Mutating a nanobody against a Tannerella FAD-binding FR-type domain

The target, an FAD-binding FR-type domain-containing protein from Tannerella (possibly just one domain of it): MKEIRLNQVREREWISESFAPEKAAITLRVEFEAQTPGNSLVVERSITGTDWVVAAIVAGYGSDARTQEFGVDGITRGQQLRLVAGAPAKGMYIE

The starting nanobody: QVQLQESGGGLVQAGSSLRLACAATGSFDGINYGGWYRQAPGKQRGMVAIIANTDRMLYADSVKGRFTISRDNAKNTVYLQMNSLKPEDTATYYCHALIMVPEDGGDGYLNYWGQGTQVTVSS

In silico complex, binder last:
């Protein structure tokens, strides 16, 4: 299990350092600090590390909207991922 | 009570533009994200575009470069600008939003769907 730290870059934007999984698929888990309107999660991909493309947008649902768990697949060699959130959160993944 | 109302659909010729709007009304704390889905006869409902509250946007491959999603937070409205329309874009377009409602025991977001607006593109 690998931890992903998100850092605040603007008032309503938290972005993780990039990470490069070794396998073509991972399971992501994200935990928000609180129930807020900003509890959406964006997964972005990049080959270059500077040009990022949105790959997925996920939001919490129901009584446990703070915790989101889902799969990301189609990861190619050399591809970097990062997480973008609208509120304070931490992440982790397994391969 | 929270409701989503779509508007802006219609019958147009190929190559035309339309702008769909989806307004959220009622009592709520905030909108996590909004989006547009479409369903053509004989097909499953599919994602067209989503915009997160971080303003990140996700588009279906079939509409990239032609459609633009946006929102106006002051009006609680999500828009879909549809340019260079094709007969293959003919469908019922549904607004979707994940909305936080305070009376819901503090549990976060609920899914809301509009009733749909028809877009018909003739060749």
């Amino acid at each position: 299990m690998k931890e992903i730290r998100l850092n605040q870059v603007r008032e309503r934007e938290w972005i993780s350092e990039s990470f490069a999984p070794e396998k073509a698929a991972i399971t992501l888990r994200v935990e928000f600090e609180a129930q807020t309107p900003g509890n959406s999660l964006v997964v972005e991909r990049s080959i270059t590390g500077t040009d990022w493309v949105v790959a997925a947008i996920v939001a919490g649902y129901g009584s446990d909207a703070r915790t989101q768990e889902f799969g990301v697949d189609g990861i190619t060699r050399g591809q970097q991922l990062r997480l973008v959130a609208g509120a304070p959160a931490k992440g982790m993944y397994i391969e | 009570q929270v409701q989503l109302q779509e508007s802006g659909g219609g019958l147009v010729q190929a190559g035309s533009s339309l702008r769909l709007a989806c307004a959220a009304t009622g009592s709520f704390d905030g909108i996590n994200y909004g989006g547009w889905y479409r369903q053509a006869p004989g097909k499953q409902r599919g994602m067209v575009a989503i915009i997160a509250n971080t303003d990140r946007m996700l588009y279906a491959d079939s509409v990239k470069g032609r459609f633009t999603i946006s929102r106006d937070n002051a009006k609680n409205t999500v828009y879909l600008q549809m340019n260079s329309l094709k007969p293959e874009d003919t469908a019922t377009y549904y607004c979707h939003a994940l909305i936080m409602v305070p009376e819901d025991g503090g549990d976060g977001y609920l899914n809301y769907w509009g009733q749909g607006t028809q877009v018909t593109v003739s060749s």

The site combines a strand surface with neighboring loops. The nanobody's CDR2 lies on the target's strands, where hydrophobic Val42, Val54, Ile57 and Val84 sit near acidic Glu13 and Glu44. CDR1 and CDR3 meet the target loops around Pro37 and Tyr61. Both chains are numbered sequentially, without an antibody scheme.

All structures and binding effects here are computed, not measured. Each step mutates the nanobody and compares the result with the parent, the best design so far.

Step 1. D29M, L58F and L98N come together. In the parent, Asp29 grazes the target's Pro37, Leu58 packs against its Val54, Ala56 and Ile57, and Leu98 against its Ala59 and Tyr61. The combination is computed to be strongly unfavorable, and no reliable pose emerges. Enlarging one packed leucine and making another polar could each do harm, but their effects cannot be separated.

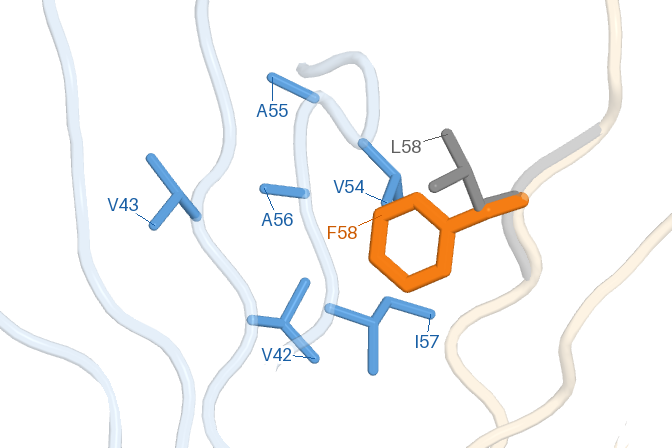
L58F laid onto the parent's pose near target Val54, Ala56 and Ile57, with the old side chain gray, the new one orange and target residues blue. Here and below, any dashes link polar atoms that lie close in one sampled model; a bond that most other predictions lack is treated as absent in the text.

Step 2. M100Y replaces a CDR3 methionine lying against the target's Gln35, Thr36 and Pro37. The change is computed to be neutral, so the parent stays. Tyrosine keeps the packing on Gln35 and Pro37 but not Thr36, and the binder's Asn111 leaves target Tyr61. The ring seems to fit without adding anything here.

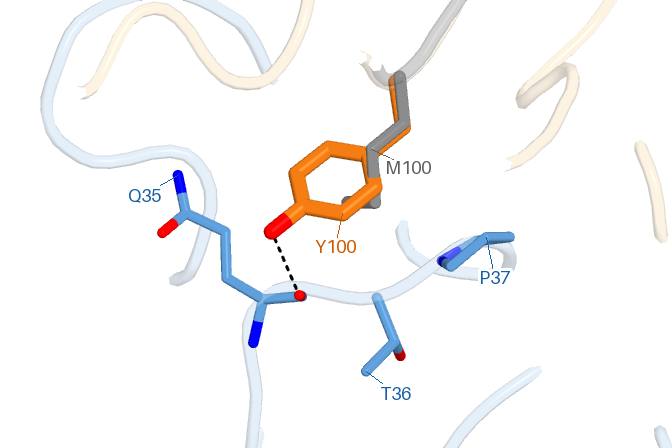
M100Y beside target Gln35, Thr36 and Pro37.

Step 3. I50V, L58I and Y109I alter two loops. Ile50 and Leu58 both rest on target Ile57, while Tyr109 packs along the target's Thr36, Pro37 and Asn39 and hydrogen-bonds to that loop's backbone. Together they are computed to be highly unfavorable, leaving the binding mode uncertain. All three new residues branch at the beta carbon and may fill their spaces poorly, though none can be singled out.

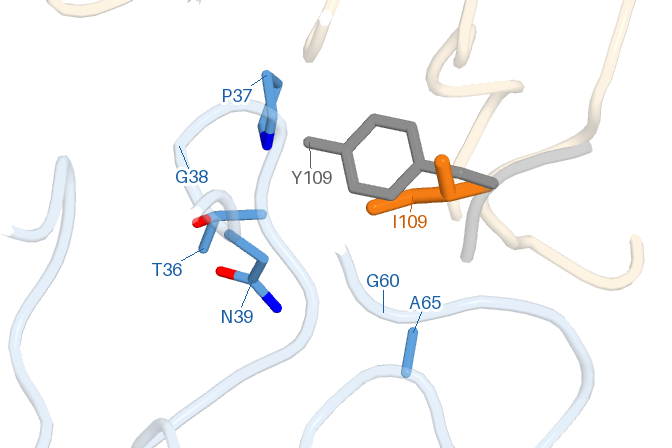
Y109I laid onto the parent's pose near target Thr36, Pro37 and Asn39.

Step 4. T54S removes a methyl group from a CDR2 threonine that packs against target Val84. Small as it is, the mutation is computed to be strongly unfavorable, with no dependable placement of the nanobody. Lost hydrophobic contact may matter in this parent, but it hardly explains so large an effect.

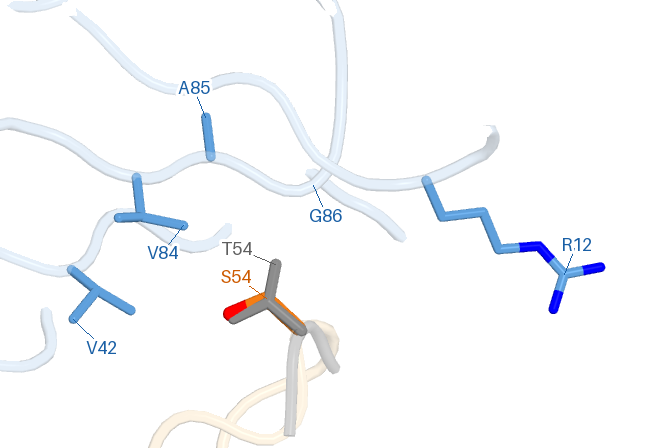
T54S laid onto the parent's pose near target Val42 and Val84.

Step 5. Y109L takes away the tyrosine that packs on target Thr36, Pro37 and Asn39 and bonds to the backbone of the first two. This is computed to be favorable and becomes the parent. Leucine packs instead on the target's Gly60 and Ala65, keeping the main-chain hydrogen bond to Gly62. Nonpolar contact with that second loop may make up for what is lost on the first.

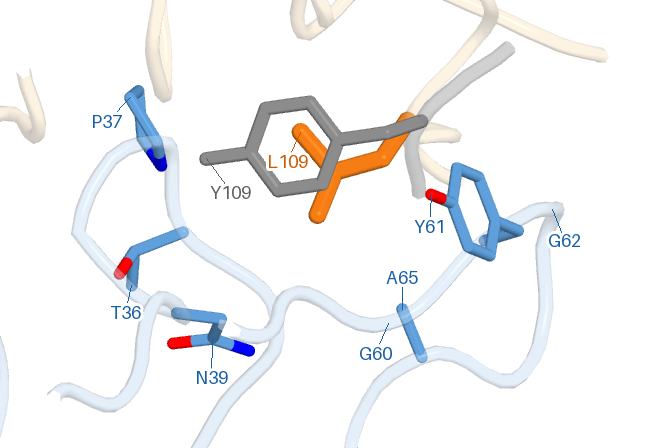
Y109L among target Thr36, Pro37, Gly60, Gly62 and Ala65.

Step 6. L58Y puts a phenol ring where leucine sits against the target's Val54 and Ile57. The result is computed to be very unfavorable, and the complex has no well-defined pose. This patch probably suits leucine's size and shape, consistent with the earlier phenylalanine and isoleucine variants, although those carried other mutations.

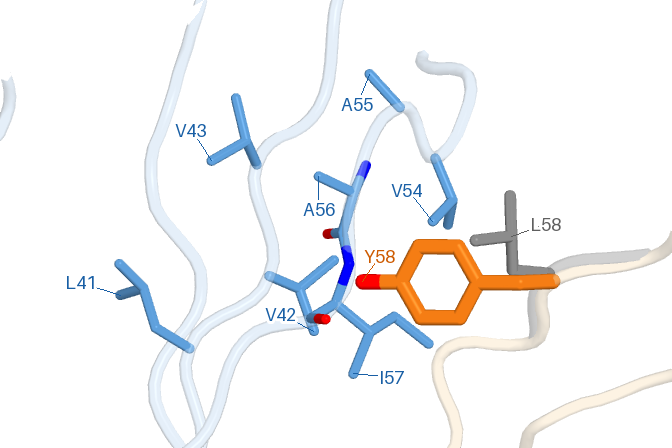
L58Y laid onto the parent's pose near target Val54 and Ile57.

Step 7. T54S returns, with M57A and L109Y. The binder's Thr54 packs on target Val84, its Met57 only brushes target Val54 and Ile57, and its Leu109 rests on target Gly60 and Ala65. The trio is computed to be favorable, and all three carry forward. Ser54 and Ala57 touch the target lightly, while the restored Tyr109 packs on target Gln35 and Ala65 and bonds to the Thr36 backbone. The binder's Asp55 gains a salt bridge to target Arg12, though its Asn53 loses hydrogen bonds to target Pro37 and Ser40. CDR2 may have settled differently, which could explain why serine is now accepted, but no one mutation can be credited.

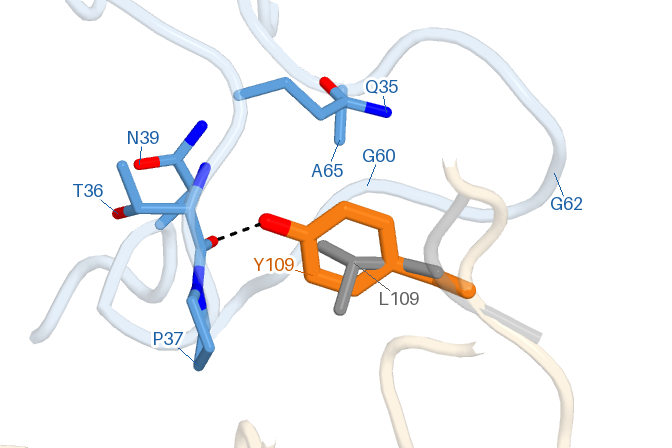
L109Y among target Gln35, Thr36, Gly62 and Ala65.

Step 8. I50D swaps an isoleucine packed against target Ile57 for an acid. It is computed to be strongly unfavorable and yields no trustworthy pose. A carboxylate beside a hydrophobic side chain would give up water without gaining a partner, a likely source of the penalty.

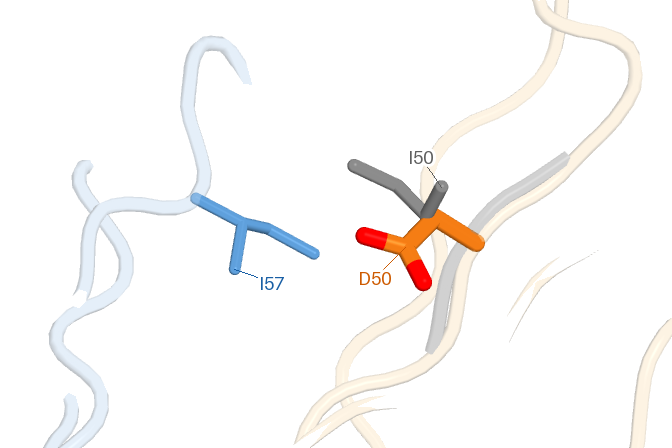
I50D laid onto the parent's pose beside target Ile57.

Step 9. G30V is paired with R56L. Gly30 just reaches target Pro37, whereas Arg56 forms salt bridges with the target's Glu13 and Glu44 and packs across its Val42, Val54 and Val84. The pair is computed to be highly unfavorable, with the nanobody's position unresolved. Leucine cannot pair with the glutamates, and valine may restrict CDR1; either could be responsible.

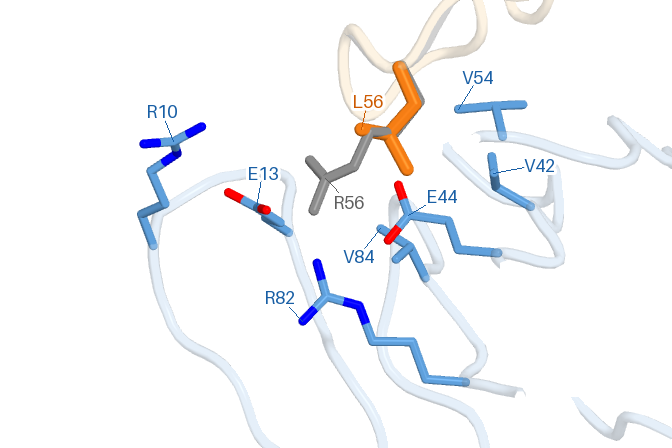
R56L laid onto the parent's pose near target Glu13, Val42 and Glu44.

Step 10. L110M changes a CDR3 residue that has no stable contact with the target. The effect is computed to be neutral, and the parent is retained. Methionine makes no lasting contact either, so this exchange of similar hydrophobic residues probably goes unnoticed at the interface.

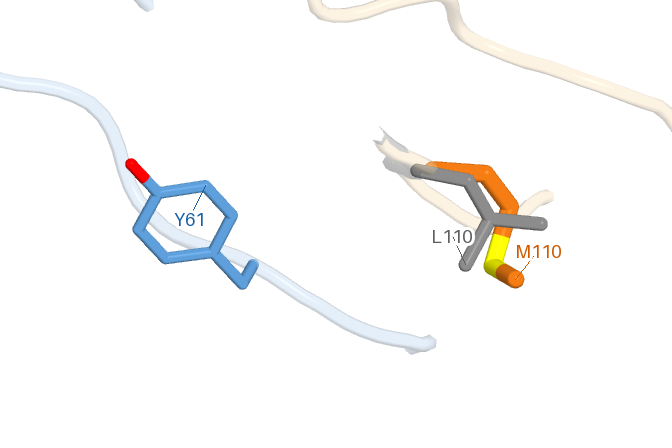
L110M near target Tyr61.

Step 11. A52F greatly enlarges a CDR2 alanine that packs on target Ile57. The larger residue is computed to be strongly unfavorable, and no convincing complex is found. Since a methyl group already reaches the target, a phenyl ring probably has too little room.

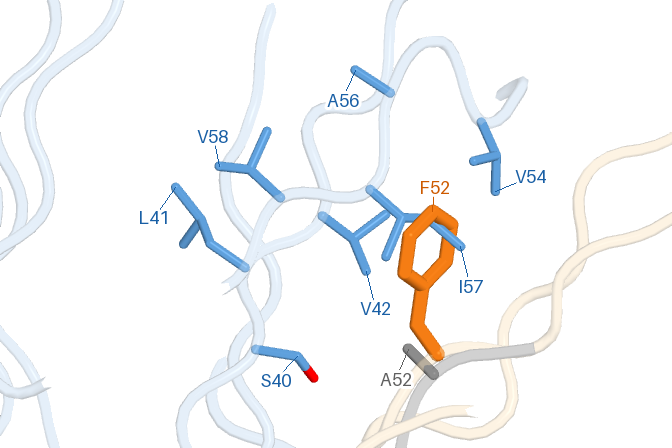
A52F laid onto the parent's pose near target Ser40, Val42 and Ile57.

Step 12. G108D adds a charged side chain to a CDR3 glycine that skims the target's Gly62 and Ser63. This is computed to be very unfavorable, with no secure pose. The binder's neighboring residues 107 and 109 make main-chain hydrogen bonds to that target loop, and glycine may allow the backbone shape they need.

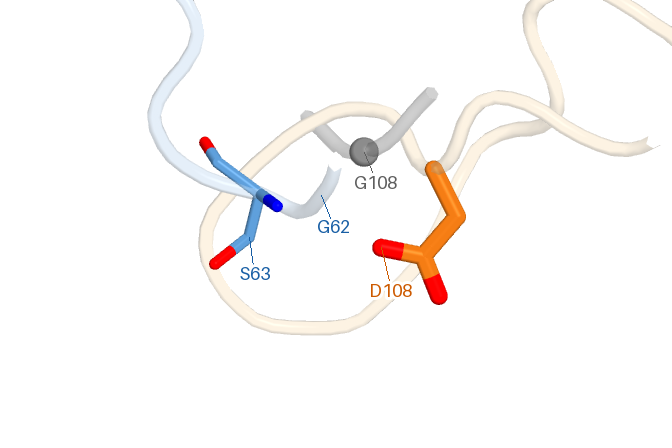
G108D beside target Gly62 and Ser63.

Step 13. M100Y is tried on the current parent, where methionine still lies against target Gln35, Thr36 and Pro37. Here it is computed to be favorable and is kept. Tyrosine packs on all three and hydrogen-bonds to the Gln35 backbone. The binder's Asn53 also regains its bond to target Pro37, and its Tyr109 adds packing on target Thr36. The contrast with step 2 suggests that the ring's benefit depends on how the surrounding loops sit.

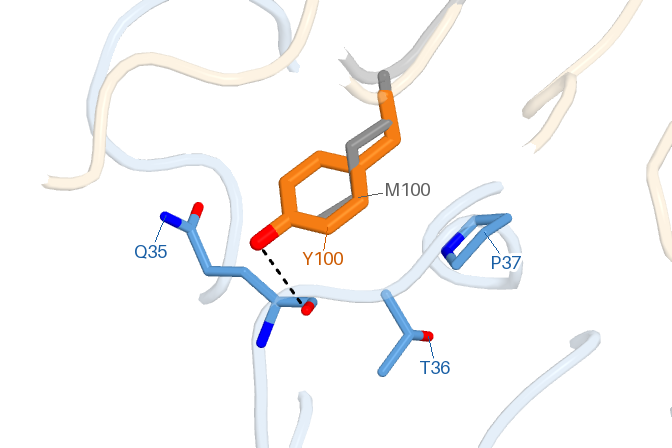
M100Y against target Gln35, Thr36 and Pro37.

Step 14. Y33V and I50F shrink one side chain and enlarge another. Tyr33 packs on target Ala59, and Ile50 on target Ile57. The pair is computed to be favorable, making a new parent. Val33 now packs on Ile57, which Phe50 only grazes. The two may trade space in a complementary way, but neither is tested alone. The contacts do not clearly explain the gain: the binder's Asn32 loses packing on target Ser40, its Asn53 loses the Pro37 bond, and its Arg71 approaches the like-charged target Arg12.

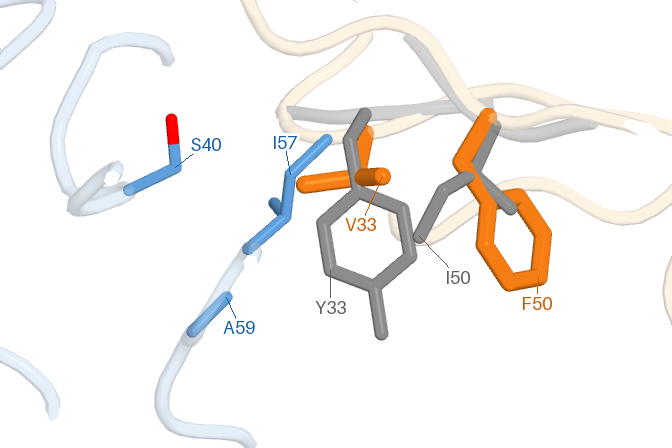
Y33V and I50F near target Ser40, Ile57 and Ala59.

Step 15. S54W and D107Y introduce two aromatic residues. Ser54 lightly touches the target around Arg12 and Val84, and Asp107 shares a main-chain hydrogen bond with target Ser63. The double mutation is computed to be strongly unfavorable. Trp54 packs widely and hydrogen-bonds to target Glu13, but the pose shifts, Tyr107 loses the Ser63 bond, and the binder's Asp29 and Asn32 leave target Pro37. The new contacts seem to come at the expense of the grip on the target's loops.

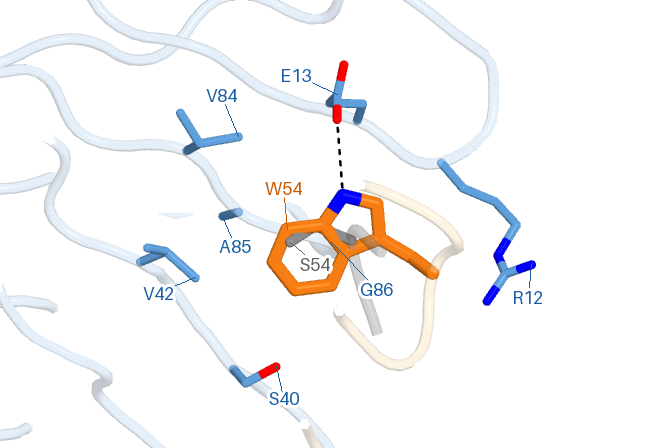
S54W among target Arg12, Glu13, Ser40 and Val84.

Step 16. N32F replaces a CDR1 asparagine that packs on target Pro37 and hydrogen-bonds to the backbone of Pro37 and Asn39. The substitution is computed to be highly unfavorable. Phenylalanine finds no steady contact, and the binder's Asn53, Tyr100 and Tyr109 each lose some packing, despite new hydrogen bonds from Asn53 and Tyr109. The target's exposed backbone probably needs a small polar partner here.

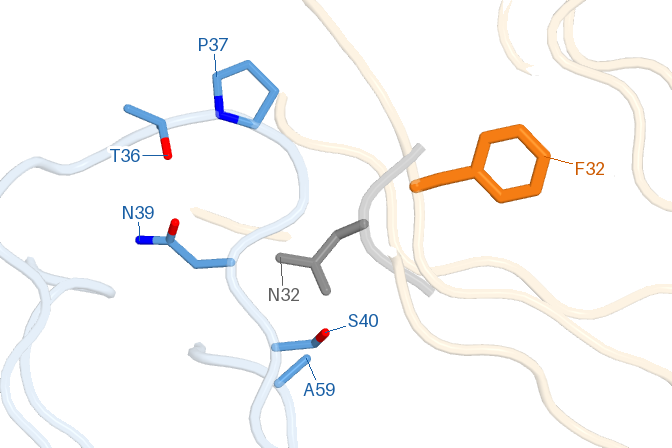
N32F near target Pro37, Asn39 and Ser40.

Step 17. R56V accompanies Y100M. Arg56 pairs with target Glu13 and Glu44 and lies across the nearby valines, while Tyr100 covers target Gln35, Thr36 and Pro37. The outcome is computed to be strongly unfavorable, without a reliable pose. Methionine at 100 allowed a pose in earlier parents, so losing the arginine is the likelier cause, in line with step 9.

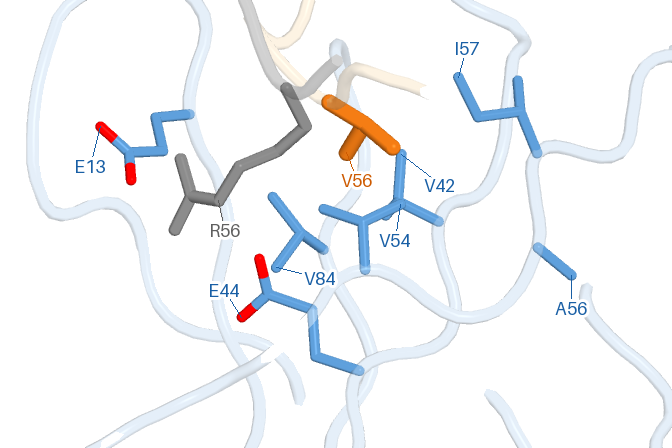
R56V laid onto the parent's pose near target Glu13, Val42 and Glu44.

Step 18. I51V trims a CDR2 isoleucine that has only glancing contact with target Ile57. It is computed to be neutral and is not adopted. Valine has no consistent contact with the target, suggesting that the original one contributes little.

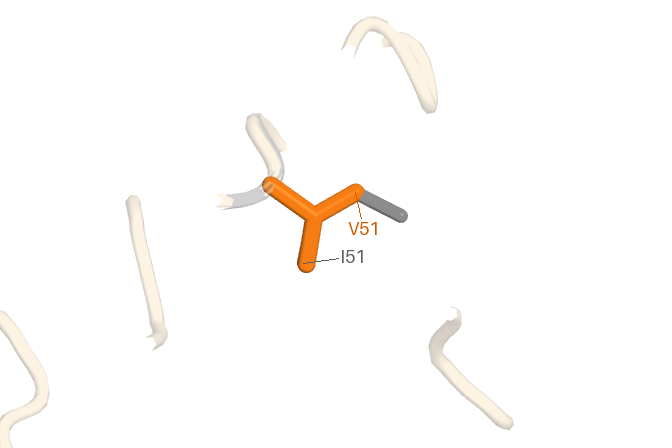
I51V, with no target residue close enough to draw.

Step 19. G30S adds a small polar side chain to the CDR1 glycine at the edge of target Pro37. The mutation is computed to be very unfavorable. Serine still grazes Pro37, but the binder's Asp29 and Asn32 stop packing on it, and its Tyr100 no longer packs on target Thr36. A new bond from Asn32 to target Ser40 and extra packing by the binder's Leu58 evidently do not compensate. Glycine may let CDR1 fit closely around the proline.

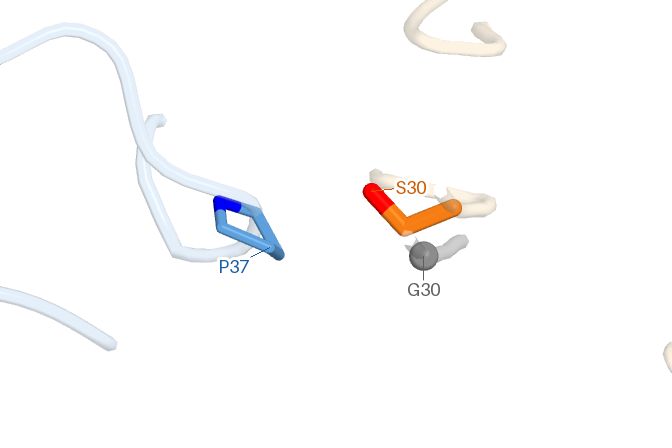
G30S beside target Pro37.

The best design is the one from step 14, carrying Y33V, I50F, T54S, M57A and M100Y. Its interface is confidently predicted, and it is computed to be far more favorable than the start.

Its sequence: QVQLQESGGGLVQAGSSLRLACAATGSFDGINVGGWYRQAPGKQRGMVAFIANSDRALYADSVKGRFTISRDNAKNTVYLQMNSLKPEDTATYYCHALIYVPEDGGDGYLNYWGQGTQVTVSS

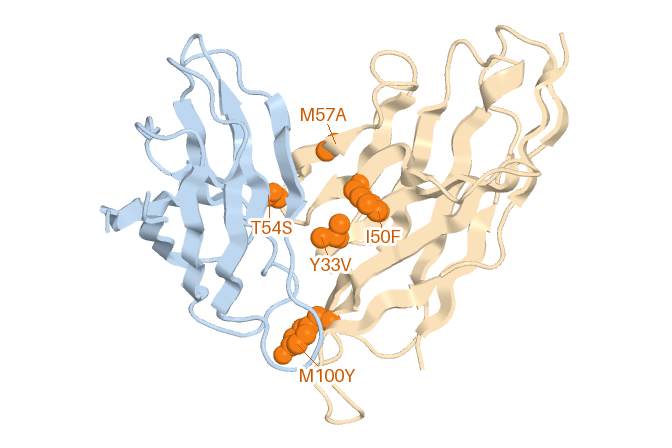
The final complex, with the target pale blue, the nanobody pale orange and side chains that differ from the start as orange spheres.

On the target's strands, the predictions favor an arginine at binder position 56, long enough to cross the valines and pair with Glu13 and Glu44, even with target Arg10 and Arg82 nearby. The binder's Asp55 adds a salt bridge to target Arg12. Around target Ile57, they favor closely fitted nonpolar residues: leucine at 58, alanine at 52, and valine at 33 combined with phenylalanine at 50.

On the target's loops, they favor Asn32 bonding to the backbone near Pro37, Tyr100 lying across Gln35 to Pro37, and main-chain bonds from binder positions 107 and 109 to target Ser63 and Gly62. Tyrosine at 109 spans both loops in the final model, though leucine is preferred in an earlier parent.

The predictions argue against a charge at binder position 50, aromatic rings at 32, 52 or 58, and replacing Gly30, Gly108 or, probably, Arg56. Positions 54, 100 and 109 appear to depend on their surroundings, so mutations there are best judged afresh in each parent.